Side-chain substitutions in an antibody Fv modelled against B174

The target was the bacterial protein B174, with the sequence: MPVGGKWVKVASADELSNCQVMGVEAMGIPVALYSVDGEVFATADMCSHGKARLSDGYLDELEIECPLHQGTFDIRTGAPVKAPCVVPVQSFPARIENSEVLVFIDE

The starting Fv, numbered sequentially along its heavy (H:) and light (L:) chains, was: VH: EVQLVQSGAEVKKPGESLRISCKGSGYIFDYDYTEWVRQMPGKGLEWMGDIYAYFSFTNYSPSFQGHVTISADKSISTAYLQWSSLKASDTAMYYCARENFFLHFSLAYWGQGTLVTVSS VL: DIVMTQTPLSLPVTPGEPASISCKSSQSLLLGHHGRNLLTWYLQKPGQSPQLLIYWAKYRFSGVPDRFSGSGSGTDFTLKISRVEAEDVGVYYCQNIFGIIHTFGQGTKLEIK

A model of the two together, with the target as the first chain:
């Protein structure tokens, strides 16, 4: 766990569960949220391989497909999975607490 | 409030170098693109290119690729547009702009413009 | 590159009358499963920087009067002003925001007759 950051409330758990993928802002940082089987995950929303938002992409199991390139990232780690993606996106710790989605932002 | 403040007007001669700047405030500069737009006298808007400062990732319109360099200095929240050798045809107003996060790539915030005049 | 074509390029209007501006793209701007059209409209008033009017083809940006409306989908888009006022004078631009290269239309200069 990063030190010197804070957990930020960014969405309701019900809203995310209904839409599965959504973009939010956490302390001024664009973040994509994902819901899979009752678990939540978070990455940076800007694709590292093009001018596109991952929150506009397609979620398939634990991979988010960039809407521009069909490349994918692992939503747990931000690691690239399918070409043309080779540069990771930042991942953020995320959890549900009291029906709210929280994302950890390092200060 | 979000602001983009550009460097002042420039009068230059052909062949000279120039770097103009765009300083952002009221947001986290690193985590979105800064866009550059040219407007030649009496003409329309032309998208030139952009930079995502966190990765130093740049995109250029094909019309401007190789003719200008876009860069940024994250430590002072500033994007740059520069020429190594100006031409008279570079005479134009140059705007920087950025999107609103919730509007995805729609340019909600614009600098005041930097007029560049290149003449013999 | 996506080519954006605006018509007309010059639009003289009597105050109080409607105005309509067409913008056509060489490729569809519809973002597949989201149903969004990635098309933005701007107004540049004389001597000013451009200002955002309409995003995603049809939604008014904050503070834009409701006499402005956008419509269209895919490749054909329209900006309408229901009753033109003197403050509406300027050049209107559409912009494709699909993909990486975000091209502008040529502009439509709206003038009062």
């Amino acid at each position: 766990m990063p030190v010197g950051g804070k957990w930020v409330k960014v969405a309701s758990a019900d809203e995310l569960s209904n839409c599965q993928v959504m973009g939010v802002e956490a302390m001024g940082i664009p973040v994509a949220l994902y819901s899979v089987d009752g678990e939540v995950f978070a990455t940076a929303d800007m694709c590292s391989h093009g001018k596109a938002r991952l929150s506009d992409g397609y979620l398939d199991e634990l991979e988010i497909e960039c809407p521009l390139h069909q490349g994918t990232f692992d939503i747990r780690t931000g690691a690239p999975v399918k070409a043309p993606c080779v540069v990771p996106v930042q991942s953020f710790p995320a959890r549900i607490e009291n029906s709210e989605v929280l994302v950890f932002i390092d200060e | 409030e979000v602001q983009l403040v550009q460097s002042g007007a420039e009068v230059k001669k052909p062949g000279e170098s120039l770097r103009i700047s765009c300083k952002g405030s009221g947001y986290i500069f690193d985590y979105d693109y800064t866009e550059w737009v040219r407007q030649m006298p009496g003409k329309g808007l032309e998208w030139m290119g952009d930079i995502y400062a966190y990765f130093s990732f740049t995109n250029y319109s094909p019309s401007f690729q190789g003719h200008v360099t876009i860069s940024a200095d994250k430590s002072i929240s500033t994007a740059y547009l520069q020429w190594s050798s100006l031409k008279a045809s570079d005479t134009a107003m140059y705007y920087c702009a950025r999107e609103n996060f919730f509007l995805h790539f729609s340019l909600a915030y614009w600098g005041q413009g930097t007029l560049v005049t290149v003449s013999s | 590159d996506i080519v954006m074509t605006q018509t007309p390029l010059s639009l003289p209007v009597t105050p109080g009358e409607p105005a309509s501006i067409s913008c056509k793209s060489s490729q569809s701007l519809l973002l597949g499963h989201h149903g969004r059209n990635l098309l933005t409209w701007y107004l540049q008033k004389p001597g000013q920087s451009p200002q955002l009017l309409i995003y995603w083809a049809k939604y008014r940006f904050s503070g834009v009067p409701d006499r402005f409306s956008g419509s269209g989908s895919g490749t054909d888009f329209t900006l309408k002003i229901s009753r033109v006022e003197a403050e509406d004078v300027g050049v209107y631009y559409c912009q494709n925001i699909f993909g990486i290269i975000h091209t502008f239309g040529q502009g439509t200069k709206l003038e009062i007759k």

All structures and changes in binding described here were predicted by computation, not measured.

The first mutant combined H:Y52R, H:F105D and L:R36Y, and its predicted binding was greatly reduced. In the starting design, which served as the template, H:Y52 lay against target M46, H:F105 rested on M46, K51 and A52, and L:R36 formed a salt bridge with D56. The mutant could not be placed reliably, but putting charges beside a methionine while removing an ion pair was plausibly costly.

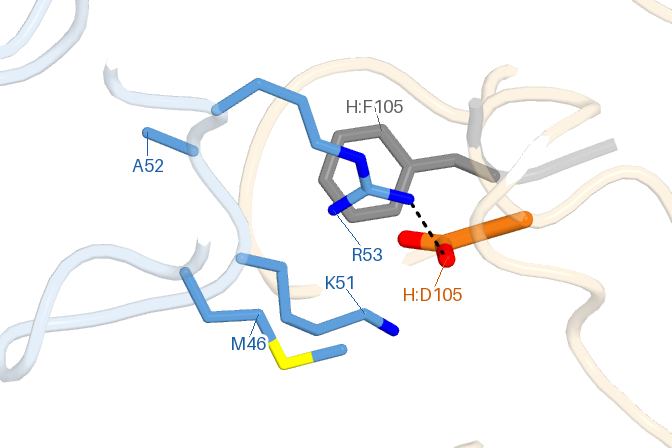
H:F105D near target M46, K51, A52 and R53, with the old side chain gray, the new one orange and target residues blue. The close-ups each come from a single predicted structure, whose polar contacts are dashed; the text goes by what most predictions agree on, which may be fewer bonds.

H:I28M with L:L31P reduced predicted binding. H:I28 in CDR-H1 had contacted target G28, whereas L:L31 in CDR-L1 only grazed D56 and P67. No dependable complex emerged, and these modest contacts did not explain the loss, although proline may have distorted the light-chain loop.

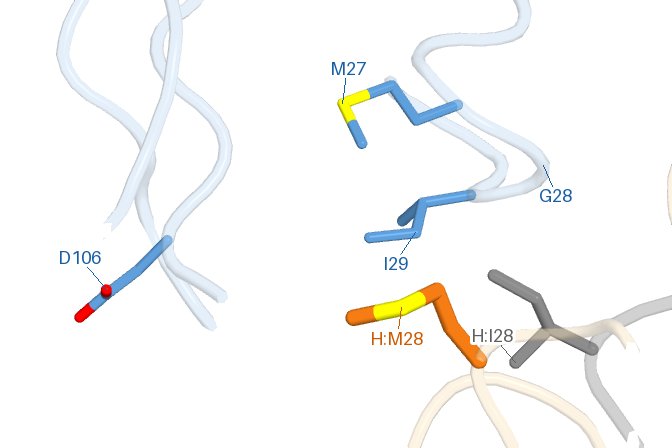
H:I28M beside target M27, G28 and I29.

Combining H:E99Y, H:F101W, H:H104L and L:R36M also reduced predicted binding, leaving the pose uncertain. In CDR-H3, H:E99 had formed a salt bridge and H:H104 a hydrogen bond with target R53, while H:F101 lay against E25 and P30. With L:R36 replaced too, the charged R53 and D56 may have faced too bulky and nonpolar a surface.

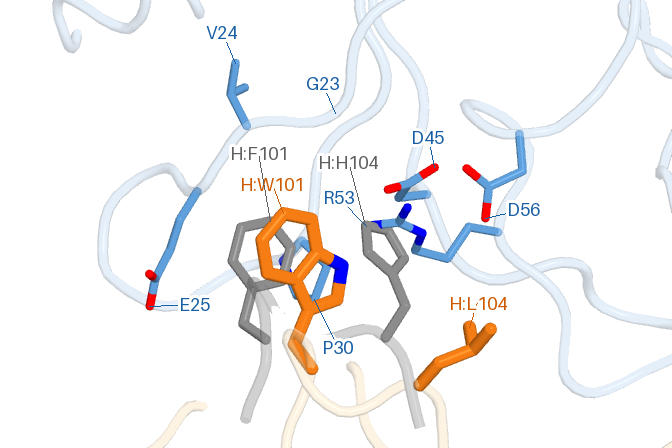
H:F101W and H:H104L with target E25, P30, R53 and D56.

With H:F55Y, H:H104S and L:H33K, predicted binding was essentially unchanged, and the template was retained. H:Y55 kept the contact with target S48 and added a hydrogen bond to the P88 backbone. H:S104 scarcely reached R53, which H:F101 now contacted. L:K33 stayed against Y58, but the hydrogen bonds from L:H33 and L:H34 to the D56 backbone disappeared. Gains and losses may have offset each other.

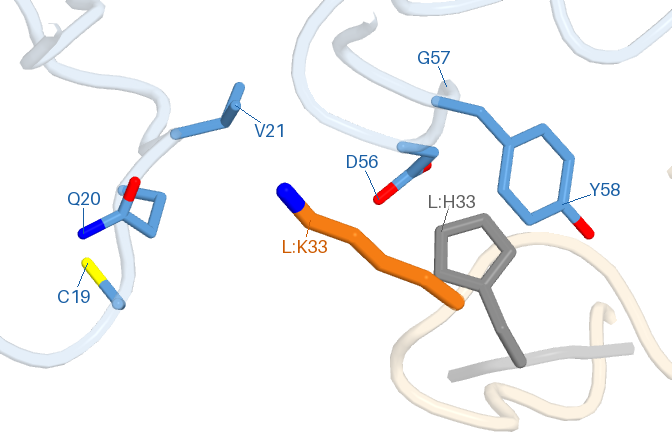
L:H33K near target D56, G57 and Y58.

H:Y31S and L:G99A likewise left predicted binding about the same and were not kept. Serine only brushed target I29, on which the tyrosine had rested, and L:A99 lost the glycine's faint contacts with K51 and L68. H:E99 switched from R53 to K51, replacing H:E35 there, and H:F101 moved from E25 toward D45 and M46. The interface apparently absorbed these changes by rearranging.

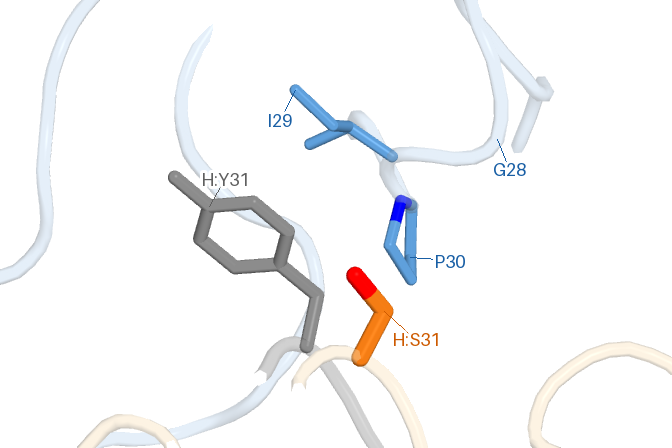
H:Y31S beside target G28, I29 and P30.

For H:I28T, H:F101L, H:H104F and L:R36N together, predicted binding was reduced and no trustworthy pose was found. The original residues had contacted target G28, E25 and P30, R53, and D56, respectively. Phenylalanine could not reproduce the histidine's hydrogen bond, nor asparagine the arginine's charge, so weaker polar pairing was a possible cause.

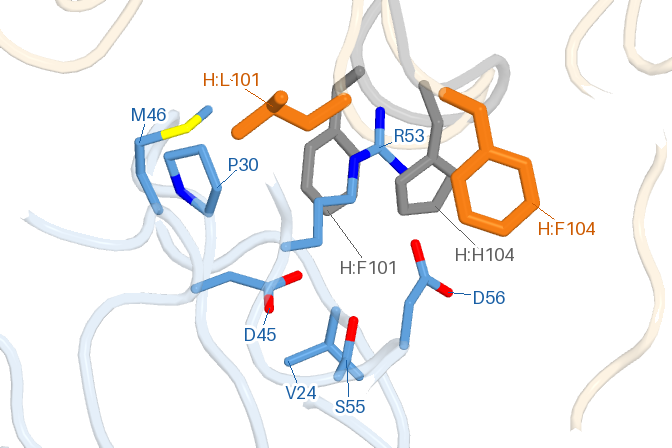
H:F101L and H:H104F near target P30, R53 and D56.

The pair H:Y52R and H:E99R greatly reduced predicted binding. One arginine replaced the ring against target M46, and the other replaced the acidic partner of R53. The binding geometry was unresolved, but repulsion from the target's K51 and R53 would be a reasonable inference.

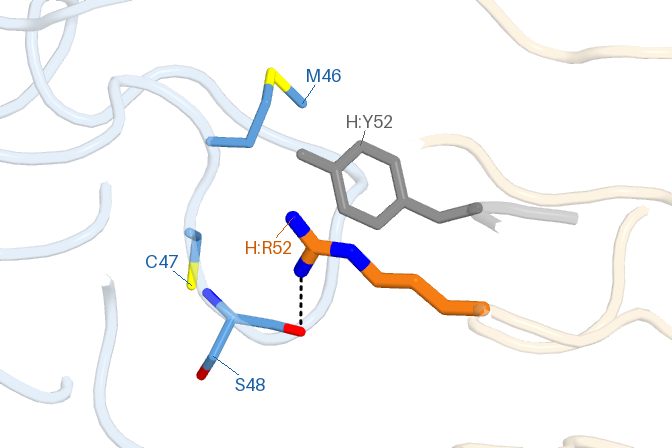
H:Y52R beside target M46, C47 and S48.

A large reduction in predicted binding followed H:D50Y, H:F55I, H:E99F and L:R36Y. These mutations removed the charges that paired with target K51, R53 and D56, along with the ring against S48. No reliable pose resulted; crowding aromatic groups around charged target residues was probably unfavorable, though no single mutation could be blamed.

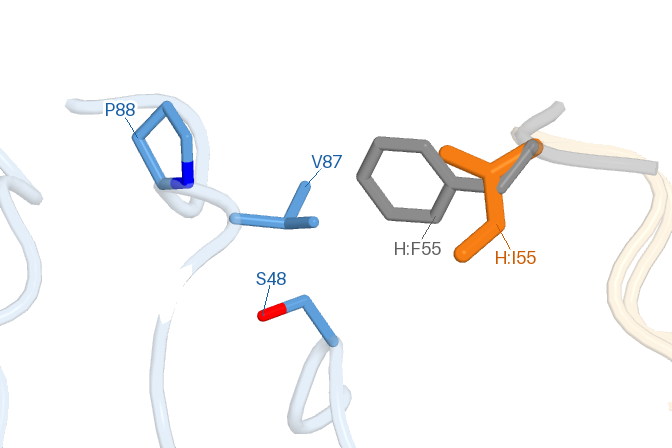
H:F55I near target S48, V87 and P88, with the mutant superimposed on the template's pose.

H:D50S, H:Y54F, H:F105P and L:R36L together also reduced predicted binding sharply, without yielding a credible complex. H:Y54 had only skimmed target Q90. The likelier costs were the salt bridges from H:D50 to K51 and from L:R36 to D56, and the broad H:F105 contact with M46, K51 and A52, which proline could hardly supply.

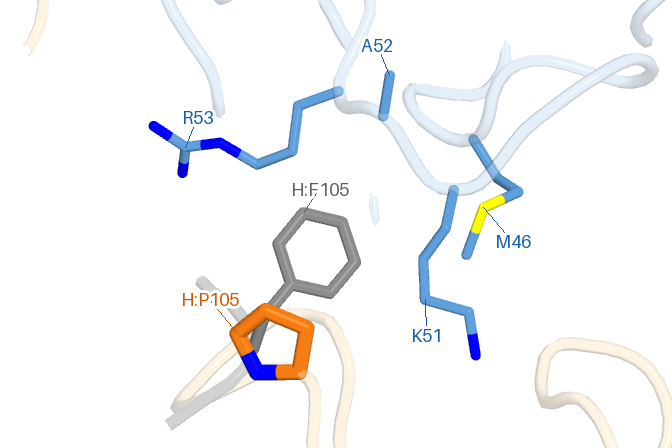
H:F105P with target M46, K51, A52 and R53.

When H:Y31E was paired with H:F105I, predicted binding was much reduced and the pose was again uncertain. The earlier serine mutant had tolerated losing the H:Y31 ring, which suggested that the difficulty lay in a charge beside target I29, in a branched side chain replacing the flat ring over M46 and K51, or in both.

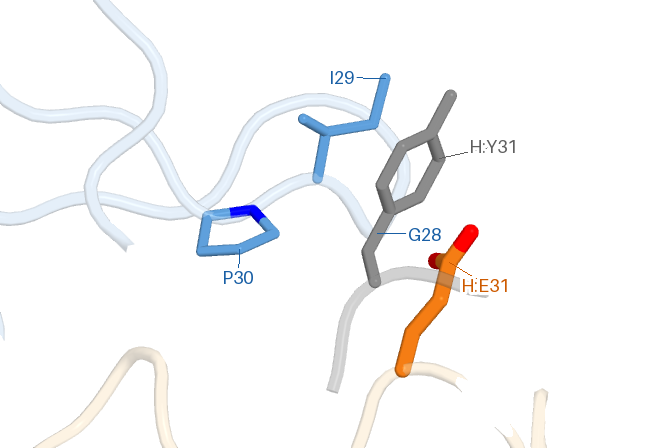
H:Y31E near target G28, I29 and P30.

H:F101V with L:I100D greatly improved predicted binding, and this mutant became the template. Valine kept the contacts with target E25 and P30, added I29, and made a backbone hydrogen bond to R53. In CDR-L3, where isoleucine had only grazed G50, K51 and L68, L:D100 hydrogen-bonded to the K51 backbone. Elsewhere, H:Y31 reached Q90, H:D32 reached P30 and H:F55 reached V87. A smaller side chain and a new polar anchor may have allowed closer seating, but their contributions were not separated.

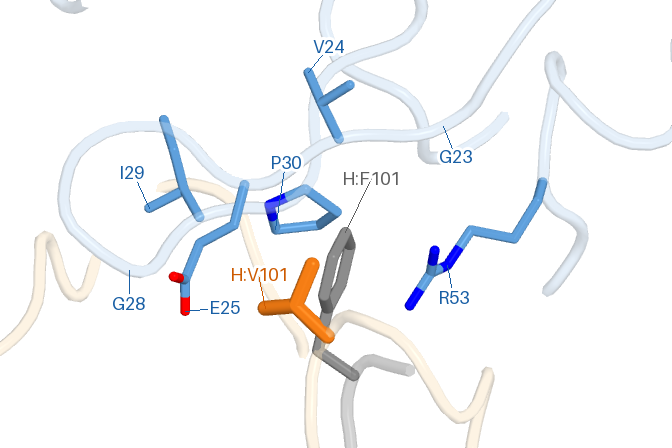
H:F101V among target E25, I29, P30 and R53.

Adding H:E99G, H:F102L and H:H104N improved predicted binding further, and all were carried forward. Glycine gave up the salt bridge to target R53, which was evidently dispensable here. H:L102 preserved the contacts with V24 and E25 and gained a backbone hydrogen bond to R53. H:N104 remained against R53 and, of the histidine's hydrogen bonds to R53 and D56, kept the latter. H:V101 also met R53, while the H:I28 contact with I29 and the recent contacts of H:Y31 and H:D32 lapsed. A less bulky CDR-H3 perhaps fitted better around the arginine.

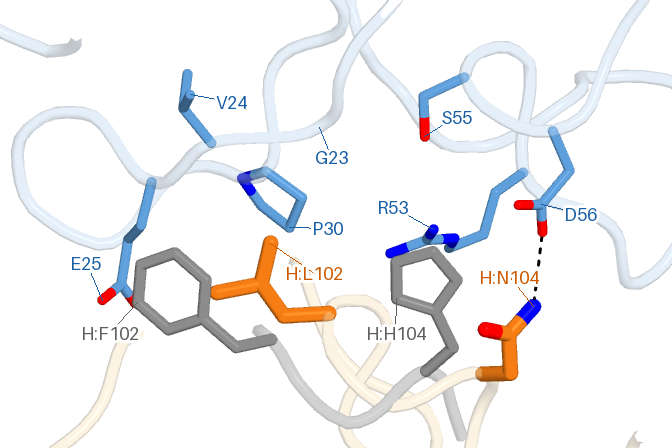
H:F102L and H:H104N with target V24, E25, R53 and D56.

The mutant carrying H:I28P, H:F57K, L:H34T and L:H102N showed improved predicted binding and became the template in turn. H:P28 touched target I29 as well as G28, and H:K57 extended the old contact with S48 to H49. L:T34 traded a hydrogen bond to the V21 backbone for contact with D56, toward which L:L31 also shifted from P67. L:N102 hydrogen-bonded to K51, which the histidine had merely rested against. This additional partner for the lysine was a plausible, though unisolated, contributor.

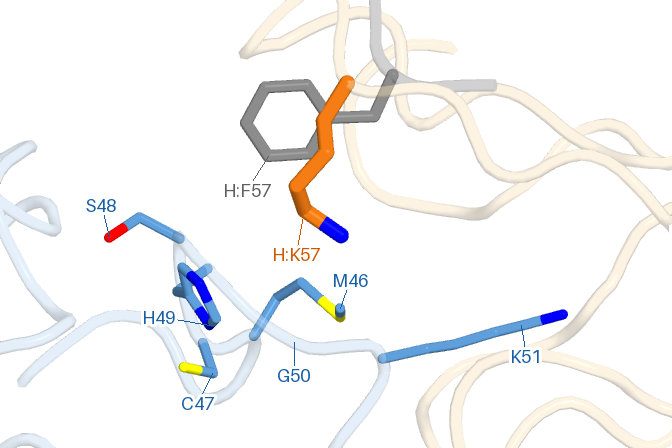
H:F57K beside target S48 and H49.

Against this template, H:F55Y, H:F105H, L:L31Q and L:D100S reduced predicted binding. H:Y55 hydrogen-bonded to the backbone of target M46 and stayed on S48, but left V87 and V89, and H:H105 lost A52. L:Q31 added a hydrogen bond to D56, while L:S100 kept the bond to the K51 backbone without the negative charge. The new hydrogen bonds apparently did not repay the lost nonpolar contact and charge.

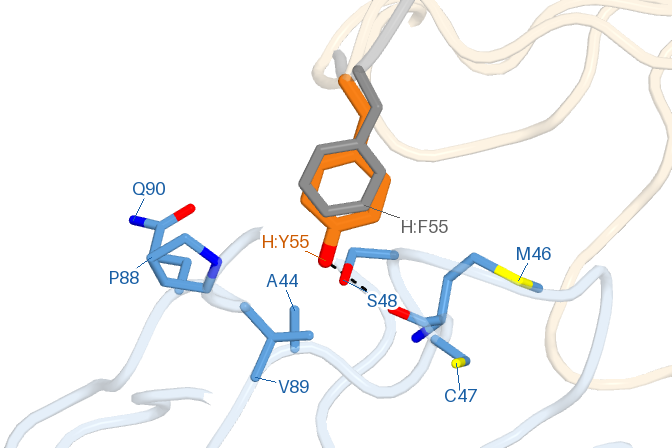
H:F55Y with target M46, S48 and V89.

Predicted binding was also reduced by H:F55Y with L:N102L. Tyrosine again retained target S48 but not V87 or V89, and leucine, unable to form the asparagine's hydrogen bond, hardly reached K51. Either loss could have been responsible. H:F55Y may have been tolerated in the starting background because the phenylalanine had not yet engaged those valines.

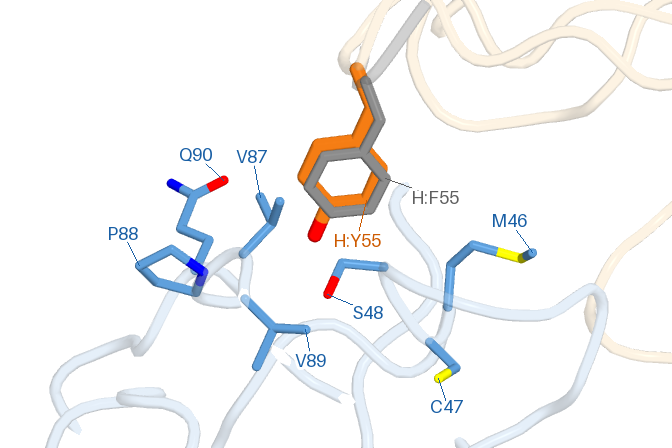
H:F55Y near target S48, V87 and V89.

The best design overall therefore carried H:I28P, H:F57K, H:E99G, H:F101V, H:F102L, H:H104N, L:H34T, L:I100D and L:H102N. Its interface was modelled with confidence, and its predicted binding was greatly improved over the start. Its sequence was: VH: EVQLVQSGAEVKKPGESLRISCKGSGYPFDYDYTEWVRQMPGKGLEWMGDIYAYFSKTNYSPSFQGHVTISADKSISTAYLQWSSLKASDTAMYYCARGNVLLNFSLAYWGQGTLVTVSS VL: DIVMTQTPLSLPVTPGEPASISCKSSQSLLLGHTGRNLLTWYLQKPGQSPQLLIYWAKYRFSGVPDRFSGSGSGTDFTLKISRVEAEDVGVYYCQNIFGDINTFGQGTKLEIK

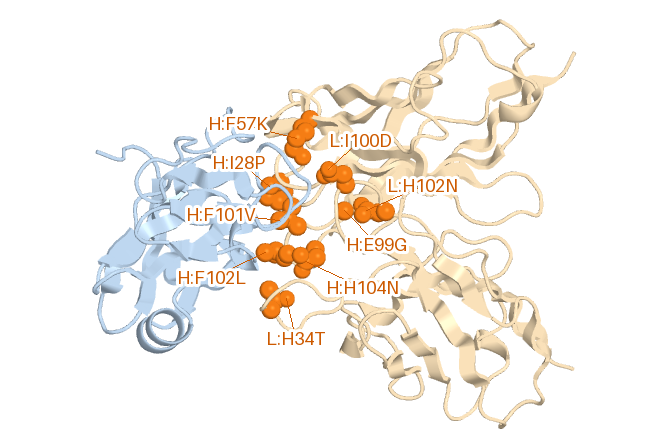
The final complex, with the target pale blue, the binder pale orange and side chains differing from the start as orange spheres.

Taken together, the predictions favored surrounding target K51 with acidic and polar groups: salt bridges from H:E35 and H:D50, and hydrogen bonds from L:D100 and L:N102. They favored aromatic rings at H:Y33, H:Y52 and H:F105 over M46 and its neighbors, and phenylalanine at H:F55 against S48, V87 and V89. The region around E25, P30 and R53 suited aliphatic side chains at H:V101 and H:L102, with backbone hydrogen bonding to R53 and a small amide at H:N104 reaching R53 and D56. D56 paired with L:R36, which was worth keeping despite its proximity to the like-charged R53, since every mutant lacking it had reduced predicted binding.

The predictions disfavored replacing H:F105 or H:D50, placing arginine at H:Y52, putting bulky residues at heavy-chain position 99 or nonpolar ones at 104, and giving up the valine contacts of H:F55 for a hydroxyl group. Because every mutant combined mutations, these preferences remained inferences about individual positions.